Engineer: How does a binder grip a surface where small hydrophobic patches and exposed backbone lie among lysines and arginines? That is the problem posed by this site on the ribonuclease P protein component from Alphaproteobacteria.

The target is: MLTTLRQRREFLRLASQGRKVAMPGLVLQAAPTLAQKKTGLQPSGQHNTPQQNAPQIRVGFTASKKVGNAVARNRAKRRLRALAADIIGRHGQKGTDYVLIARAQTNERKLADLQKDLCMALSKLSLWRDE

The starting minibinder, of 74 residues, is: NDEEDEEDEGLSPEVREIKREIREELKAIVDKLFYIDDVLFKELKKKGDDARLRRIIDLIQNIIFSLDRIIDLL

The two are predicted to dock like this:
């Protein structure tokens, strides 16, 4: 099940702490989902282990100013959102947060090539799951 | 050719043309680096545990991100 990242704090966390890979049509960032217990006492001996209790996939979308005006940026994000629903939903490692960043070429690149970009990006970060 | 008037206010037409040319050259370099990245990644998958190759790939990726930032500033 895909959940959308919306909070600026979450985007900043992935930008600063996540692993990332550039592809011609997009940038993929990824990091383990942090546990969301507020005051949870987890006597497993550590502060948290993000991958233990978060079987979900969360995906955020953003676009650089080089993509163009607001209309162009929104179009690019819509294209990336469709890719994420299809590809990350089926093949993405669970317990992981992702951010897809549109590049200048995102809107000009064919959908099939963007799909190839995303599949390869997941593979390069060792986040591709067969199924 | 895209003749866009991405104007930094106050720049002469000659300076704007030079900036456009530099951006085009940097984009071409990025394209070549994507090709190199793809070749090296395929070799890494073939060899498995090659830490030297992984470091080279990481450095290529860092260069791509840096060039993207330069292009954004122009």
């Amino acid at each position: 099940m895909l959940t959308t990242l919306r909070q600026r704090r979450e985007f900043l966390r992935l930008a600063s702490q996540g692993r990332k890979v550039a592809m011609p049509g997009l940038v993929l960032q990824a990091a383990p989902t942090l546990a969301q217990k507020k005051t949870g006492l987890q006597p497993s001996g550590q502060h948290n282990t993000p991958q233990q209790n978060a079987p979900q996939i969360r995906v955020g979308f953003t676009a650089s100013k080089k993509v163009g005006n607001a209309v162009a940026r929104n179009r690019a994000k819509r294209r990336l959102r469709a890719l994420a629903a299809d590809i990350i939903g089926r093949h993405g490692q669970k317990g992981t947060d992702y951010v897809l960043i549109a590049r200048a070429q995102t809107n000009e690149r064919k959908l099939a090539d963007l799909q190839k970009d995303l599949c390869m990006a997941l593979s390069k970060l060792s986040l591709w799951r067969d199924e | 050719n895209d003749e866009e008037d991405e104007e930094d206010e106050g720049l002469s037409p000659e300076v704007r043309e030079i900036k456009r040319e530099i951006r085009e050259e940097l984009k071409a370099i990025v394209d070549k680096l994507f090709y190199i990245d793809d070749v090296l990644f395929k070799e890494l998958k073939k060899k498995g545990d090659d830490a030297r190759l992984r470091r080279i790939i990481d450095l290529i990726q860092n260069i791509i991100f840096s060039l993207d930032r330069i292009i954004d500033l122009l």

Analyst: It uses its second and third helices, combining phenylalanine packing with salt bridges, such as binder D37 to target K124. All structures and outcomes here are computed, not measured.

Engineer: What does I18→F/R69→Y do to the binder?

Analyst: Neither I18 in helix 2 nor R69 in helix 3 has a steady target contact. The modelled interface improves, and this becomes the working design. Neither new ring engages the target consistently, so contacts don't explain the gain.

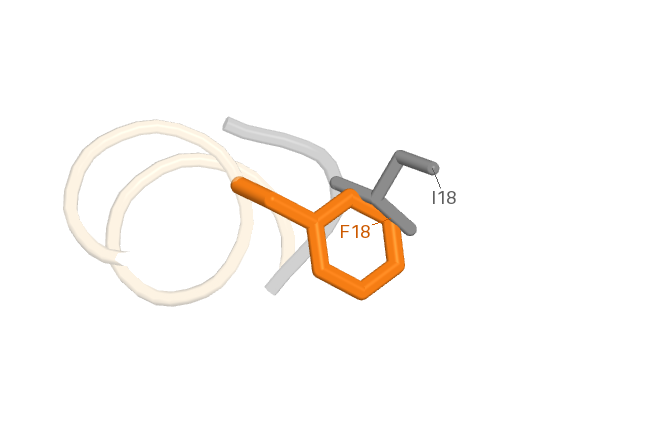
I18→F, with the old side chain gray and the new one orange; target residues, blue in close-ups, are too distant to appear. Only one of the repeated predictions is pictured each time, with dashes for its possible hydrogen bonds; the text counts only contacts that most of the models share.

Engineer: And K45→V/L73→F on that background?

Analyst: K45 in helix 2 and L73 in helix 3 also lack lasting target contacts. The modelled interface deteriorates sharply, with no reliable pose. The cause may be indirect and can't be assigned to either substitution.

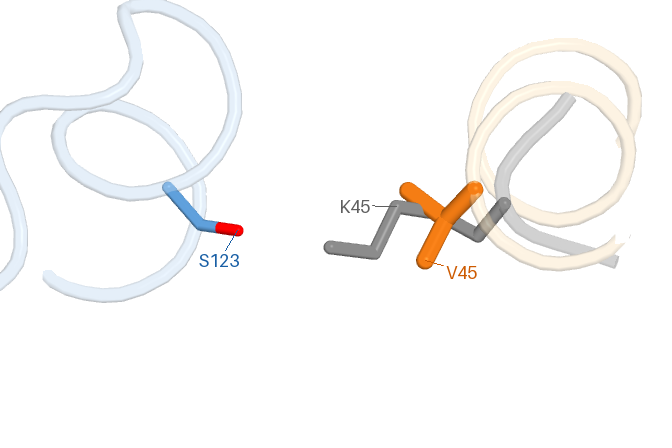
K45→V overlaid on the earlier pose, with target S123.

Engineer: What about D38→E/F65→I/I71→V?

Analyst: F65, in helix 3, rests against target strand residues K20, V21, A22 and V27, while D38 grazes target M120 and I71 grazes target K66. The modelled interface deteriorates. The pose shifts, I65 retains only K20, E38 loses its contact, and V71 still brushes K66. Reduced strand coverage is a plausible cause.

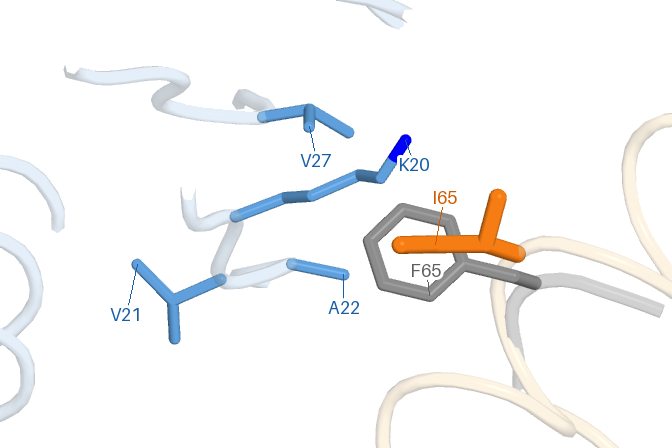
F65→I with target K20, V21, A22 and V27.

Engineer: How does F65→Y fare?

Analyst: It adds a hydroxyl to the ring covering those four residues, and the modelled interface deteriorates greatly. Y65 hydrogen-bonds to the target backbone at K20, V21 and A22 but packs against only K20 and A22, and binder Q61 loses its packing with A22. Accommodating the hydroxyl probably disturbs a close fit.

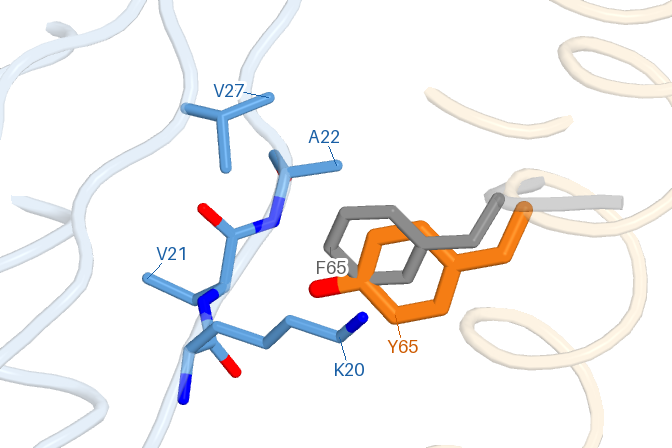
F65→Y with target K20, V21, A22 and V27.

Engineer: What happens with R23→A/F34→H/F65→N?

Analyst: In helix 2, R23 has no steady partner, while F34 lies against target A22, M23, P24 and R103. F65 covers the strand patch. The modelled interface deteriorates severely, leaving no dependable pose. Making two hydrophobic contacts polar is the likely cost.

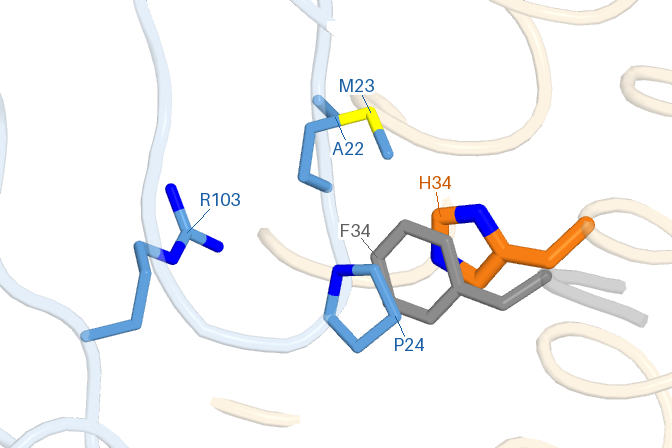
F34→H with target A22, M23, P24 and R103.

Engineer: And F65→M?

Analyst: A flexible, nonpolar chain replaces the ring on the strand patch. Here the modelled interface deteriorates. M65 reaches target K20, V21 and A22 but misses V27, suggesting that it can't match the ring's breadth.

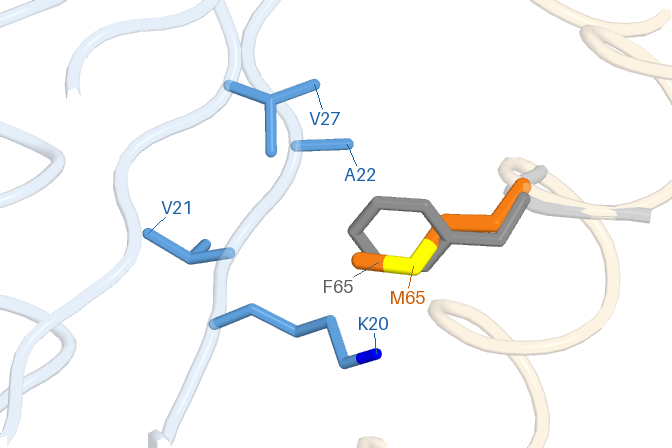
F65→M with target K20, V21, A22 and V27.

Engineer: What comes of F34→L/F41→D/Q61→Y?

Analyst: F34 covers the patch around target P24, and F41, also in helix 2, meets target helix residues M120, S123 and K124. Q61, in helix 3, lies against target V21 and A22 and hydrogen-bonds to the A22 backbone. The modelled interface deteriorates drastically. The variant can't be placed with confidence, perhaps because three anchors change together.

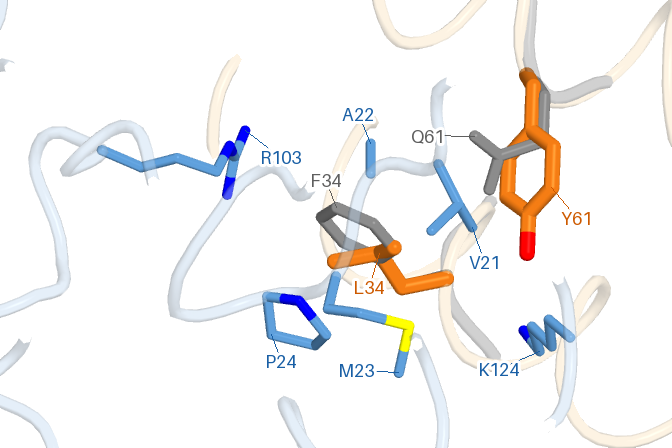
F34→L and Q61→Y overlaid on the earlier pose, with target V21, A22, M23, P24, R103 and K124.

Engineer: What about F41→M alone?

Analyst: This replaces the ring lying on target M120, S123 and K124. The modelled interface deteriorates steeply, and no convincing pose remains. Hydrophobicity alone seems insufficient here; a flat, rigid face may matter.

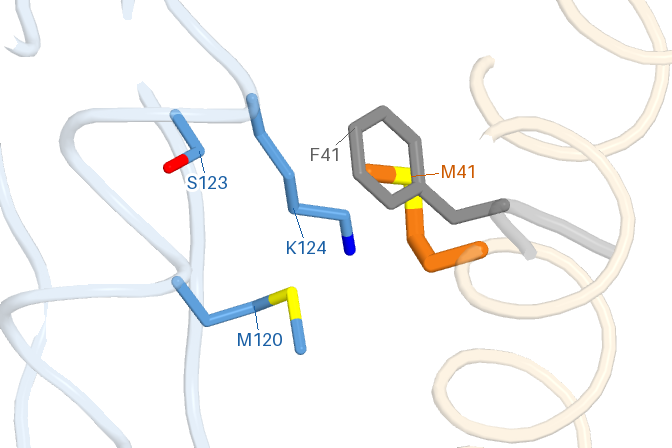
F41→M with target M120, S123 and K124.

Engineer: And F65→I by itself?

Analyst: The ring spanning four target strand residues gives way to a branched chain. The modelled interface deteriorates sharply, more than when D38→E/I71→V accompanies it. I65 again holds only target K20, so it probably lacks reach, though contacts don't explain the gap between the two variants.

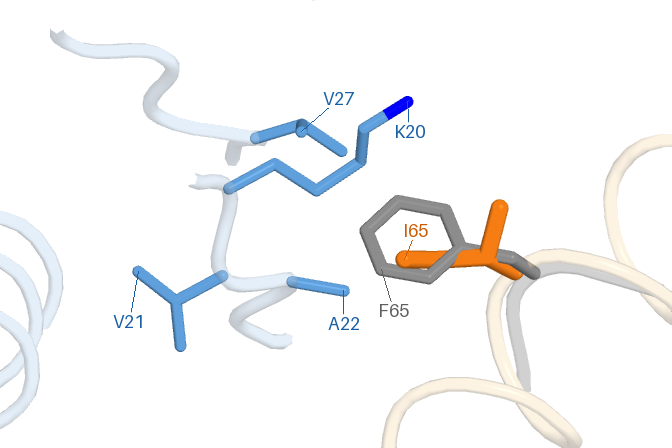
F65→I with target K20, V21, A22 and V27.

Engineer: How does R23→K/F34→K turn out?

Analyst: R23 holds nothing steadily, whereas F34 sits on target A22, M23, P24 and R103. The modelled interface deteriorates heavily, with no trustworthy pose. Lysine at 34 would put positive charge on a largely nonpolar patch beside an arginine, a likely mismatch.

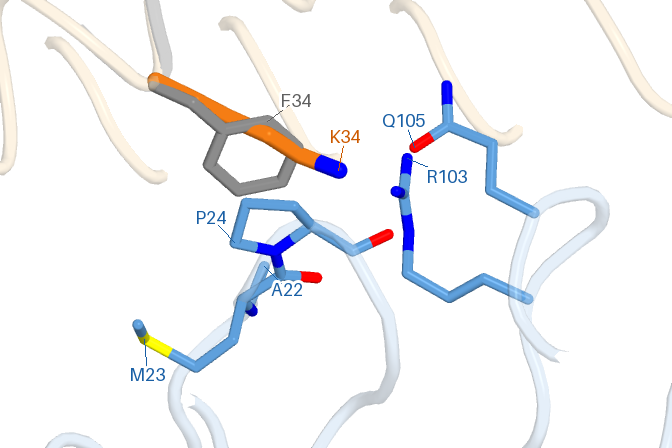
F34→K overlaid on the earlier pose, with target A22, M23, P24, R103 and Q105.

Engineer: What does V30→I/F65→L do?

Analyst: V30, in helix 2, skims target R103, and F65 covers the strand patch. With this pair the modelled interface deteriorates. I30 still skims R103. L65 keeps target K20, A22 and V27 but loses V21, and binder Q61 stops packing against A22. Leucine appears to fill the ring's space incompletely.

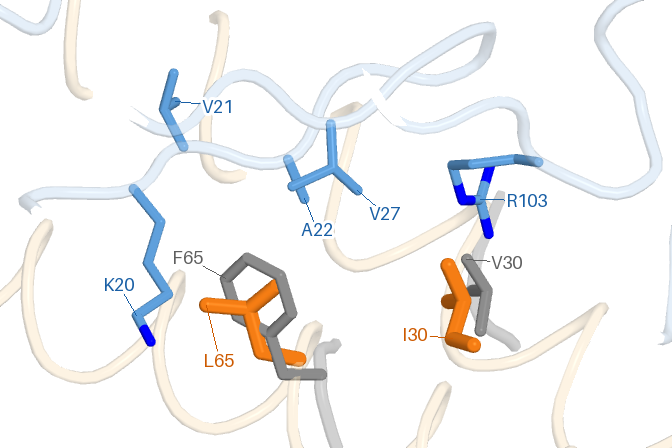
F65→L and V30→I with target K20, V21, A22, V27 and R103.

Engineer: And F34→V/F65→L/D68→I?

Analyst: Both rings contact target A22 and its neighbours, while D68, in helix 3, forms a salt bridge with target R103. The modelled interface deteriorates greatly and the placement becomes uncertain. Losing both rings could account for that, though no substitution is isolated.

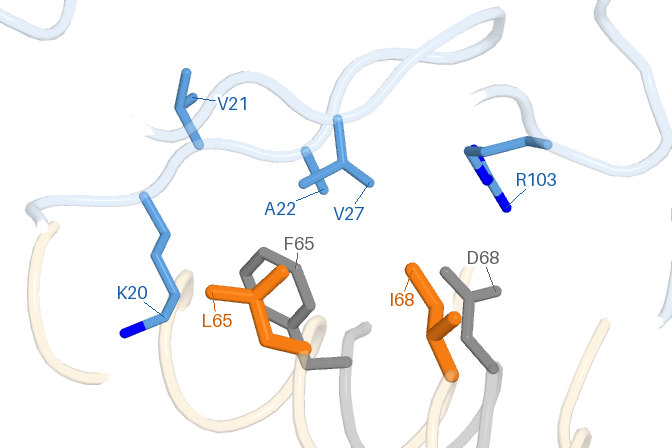
F65→L and D68→I with target K20, V21, A22, V27 and R103.

Engineer: What is the effect of R23→Q?

Analyst: R23 has no steady contact, although it starts near the like charge of target K66. The modelled interface is essentially unchanged, so the working design keeps arginine. Q23 finds no partner either, suggesting that any repulsion matters little.

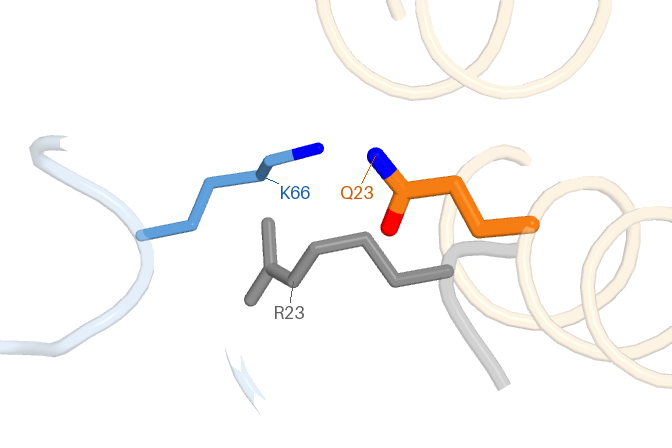
R23→Q with target K66.

Engineer: How about F34→Y?

Analyst: The ring against target A22, M23, P24 and R103 gains a hydroxyl. The modelled interface deteriorates severely, without a credible pose. There may be no room or hydrogen-bond partner for the extra oxygen.

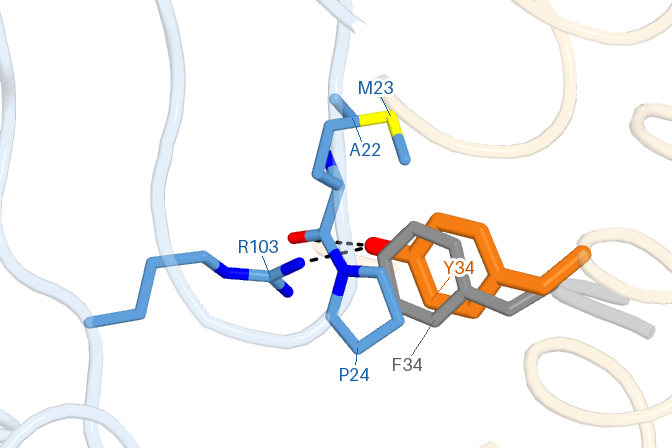
F34→Y with target A22, M23, P24 and R103.

Engineer: And Q61→V?

Analyst: Q61 touches target V21 and A22 and bonds to the A22 backbone. The modelled interface deteriorates drastically, and the pose is unresolved. Valine's short, nonpolar side chain cannot make that hydrogen bond, which probably helps position helix 3.

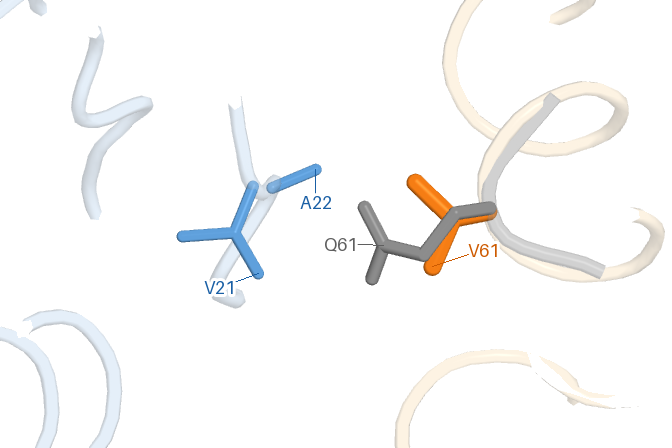
Q61→V overlaid on the earlier pose, with target V21 and A22.

Engineer: What follows from D68→L?

Analyst: It removes the salt bridge to target R103. The modelled interface improves, and leucine joins the working design. L68 only brushes target A22 and R103. A nonpolar side chain may suit the edge of this patch better than a carboxylate, which is costly to strip of water.

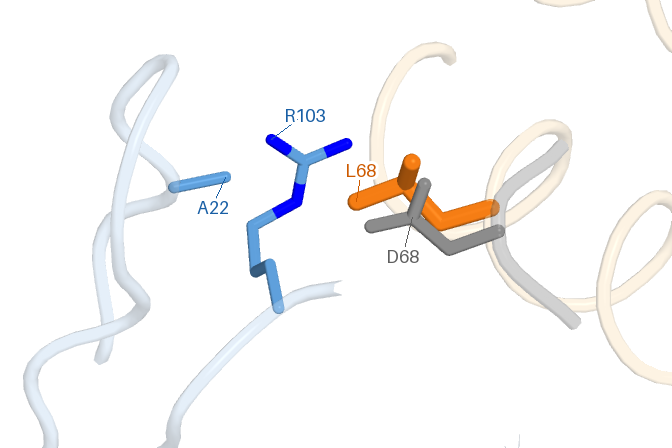
D68→L with target A22 and R103.

Engineer: What about F41→S/Q61→M?

Analyst: F41 covers target M120, S123 and K124, and Q61 bonds to the backbone of target A22. The modelled interface deteriorates steeply, leaving no reliable placement. Losing the ring and losing the amide probably both hurt, given the single substitutions at these positions.

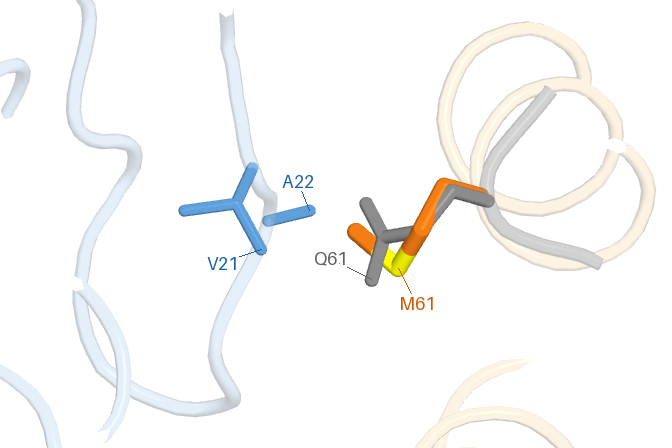
Q61→M overlaid on the earlier pose, with target V21 and A22.

Engineer: And D5→T/E24→R/K27→R?

Analyst: D5 lies in the N-terminal loop and the others in helix 2, all without steady target contacts. The modelled interface improves, so all three carry forward. T5 meets target K66, R27 packs against and hydrogen-bonds to target Q105, and R24 stays unengaged. Binder E3 gains packing with target K66 and A104, plus a backbone hydrogen bond to K66. The wider footprint may explain the gain, but no single substitution can be credited.

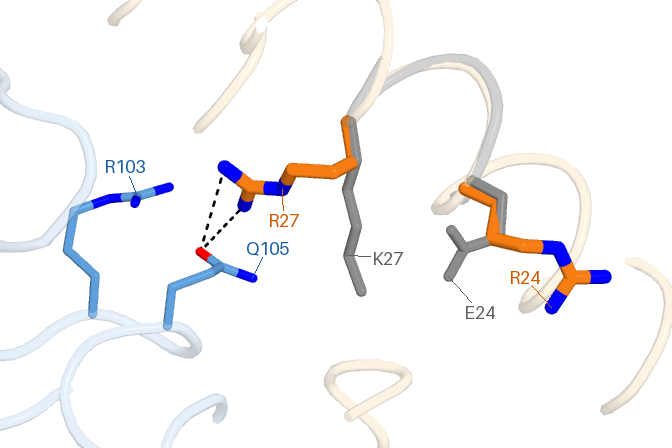
K27→R and E24→R with target R103 and Q105.

Engineer: What does L26→I do?

Analyst: L26, in helix 2, has no persistent target contact. The modelled interface improves, and the substitution is kept. I26 has none either, but binder N1 now hydrogen-bonds to the backbone of target K66 and V67, and binder F34 regains packing against target R103. A subtle adjustment of the helices could be responsible.

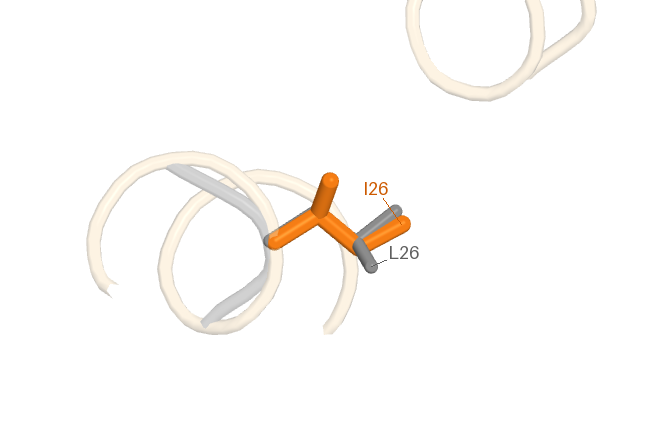
L26→I, with no target residue near enough to show.

Engineer: Which design comes out best overall?

Analyst: The one carrying D5→T/I18→F/E24→R/L26→I/K27→R/D68→L/R69→Y. Its modelled interface improves greatly on the start and is predicted with confidence, although the T5 and R27 contacts are no longer among its main ones.

Its sequence is: NDEETEEDEGLSPEVREFKREIRREIRAIVDKLFYIDDVLFKELKKKGDDARLRRIIDLIQNIIFSLLYIIDLL

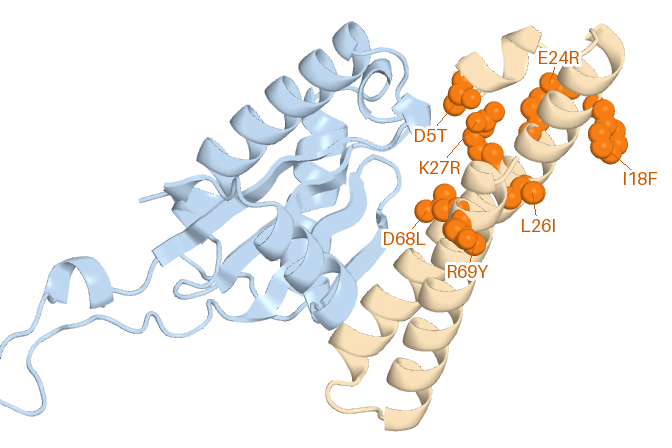
The whole final complex, with the target pale blue, the binder pale orange and side chains that differ from the start as orange spheres.

Engineer: So what does this target want from a binder?

Analyst: The predictions favor three binder phenylalanines: F34 on target A22, M23, P24 and R103; F41 on target M120, S123 and K124; and F65 on target K20, V21, A22 and V27. They also favor glutamine at binder position 61, hydrogen-bonded to the backbone of target A22, and leucine over aspartate at 68. Around this core, binder D37 pairs with target K124, while binder N1, E3 and I71 hydrogen-bond to target K66, though no variant isolates those contributions.

They argue against making the three rings aliphatic or polar, and even against tyrosine at 34 or 65. An extra hydrogen bond or salt bridge is not automatically worth more than a close nonpolar fit. Positions without target contacts also need care, since substitutions there can move the modelled interface in either direction.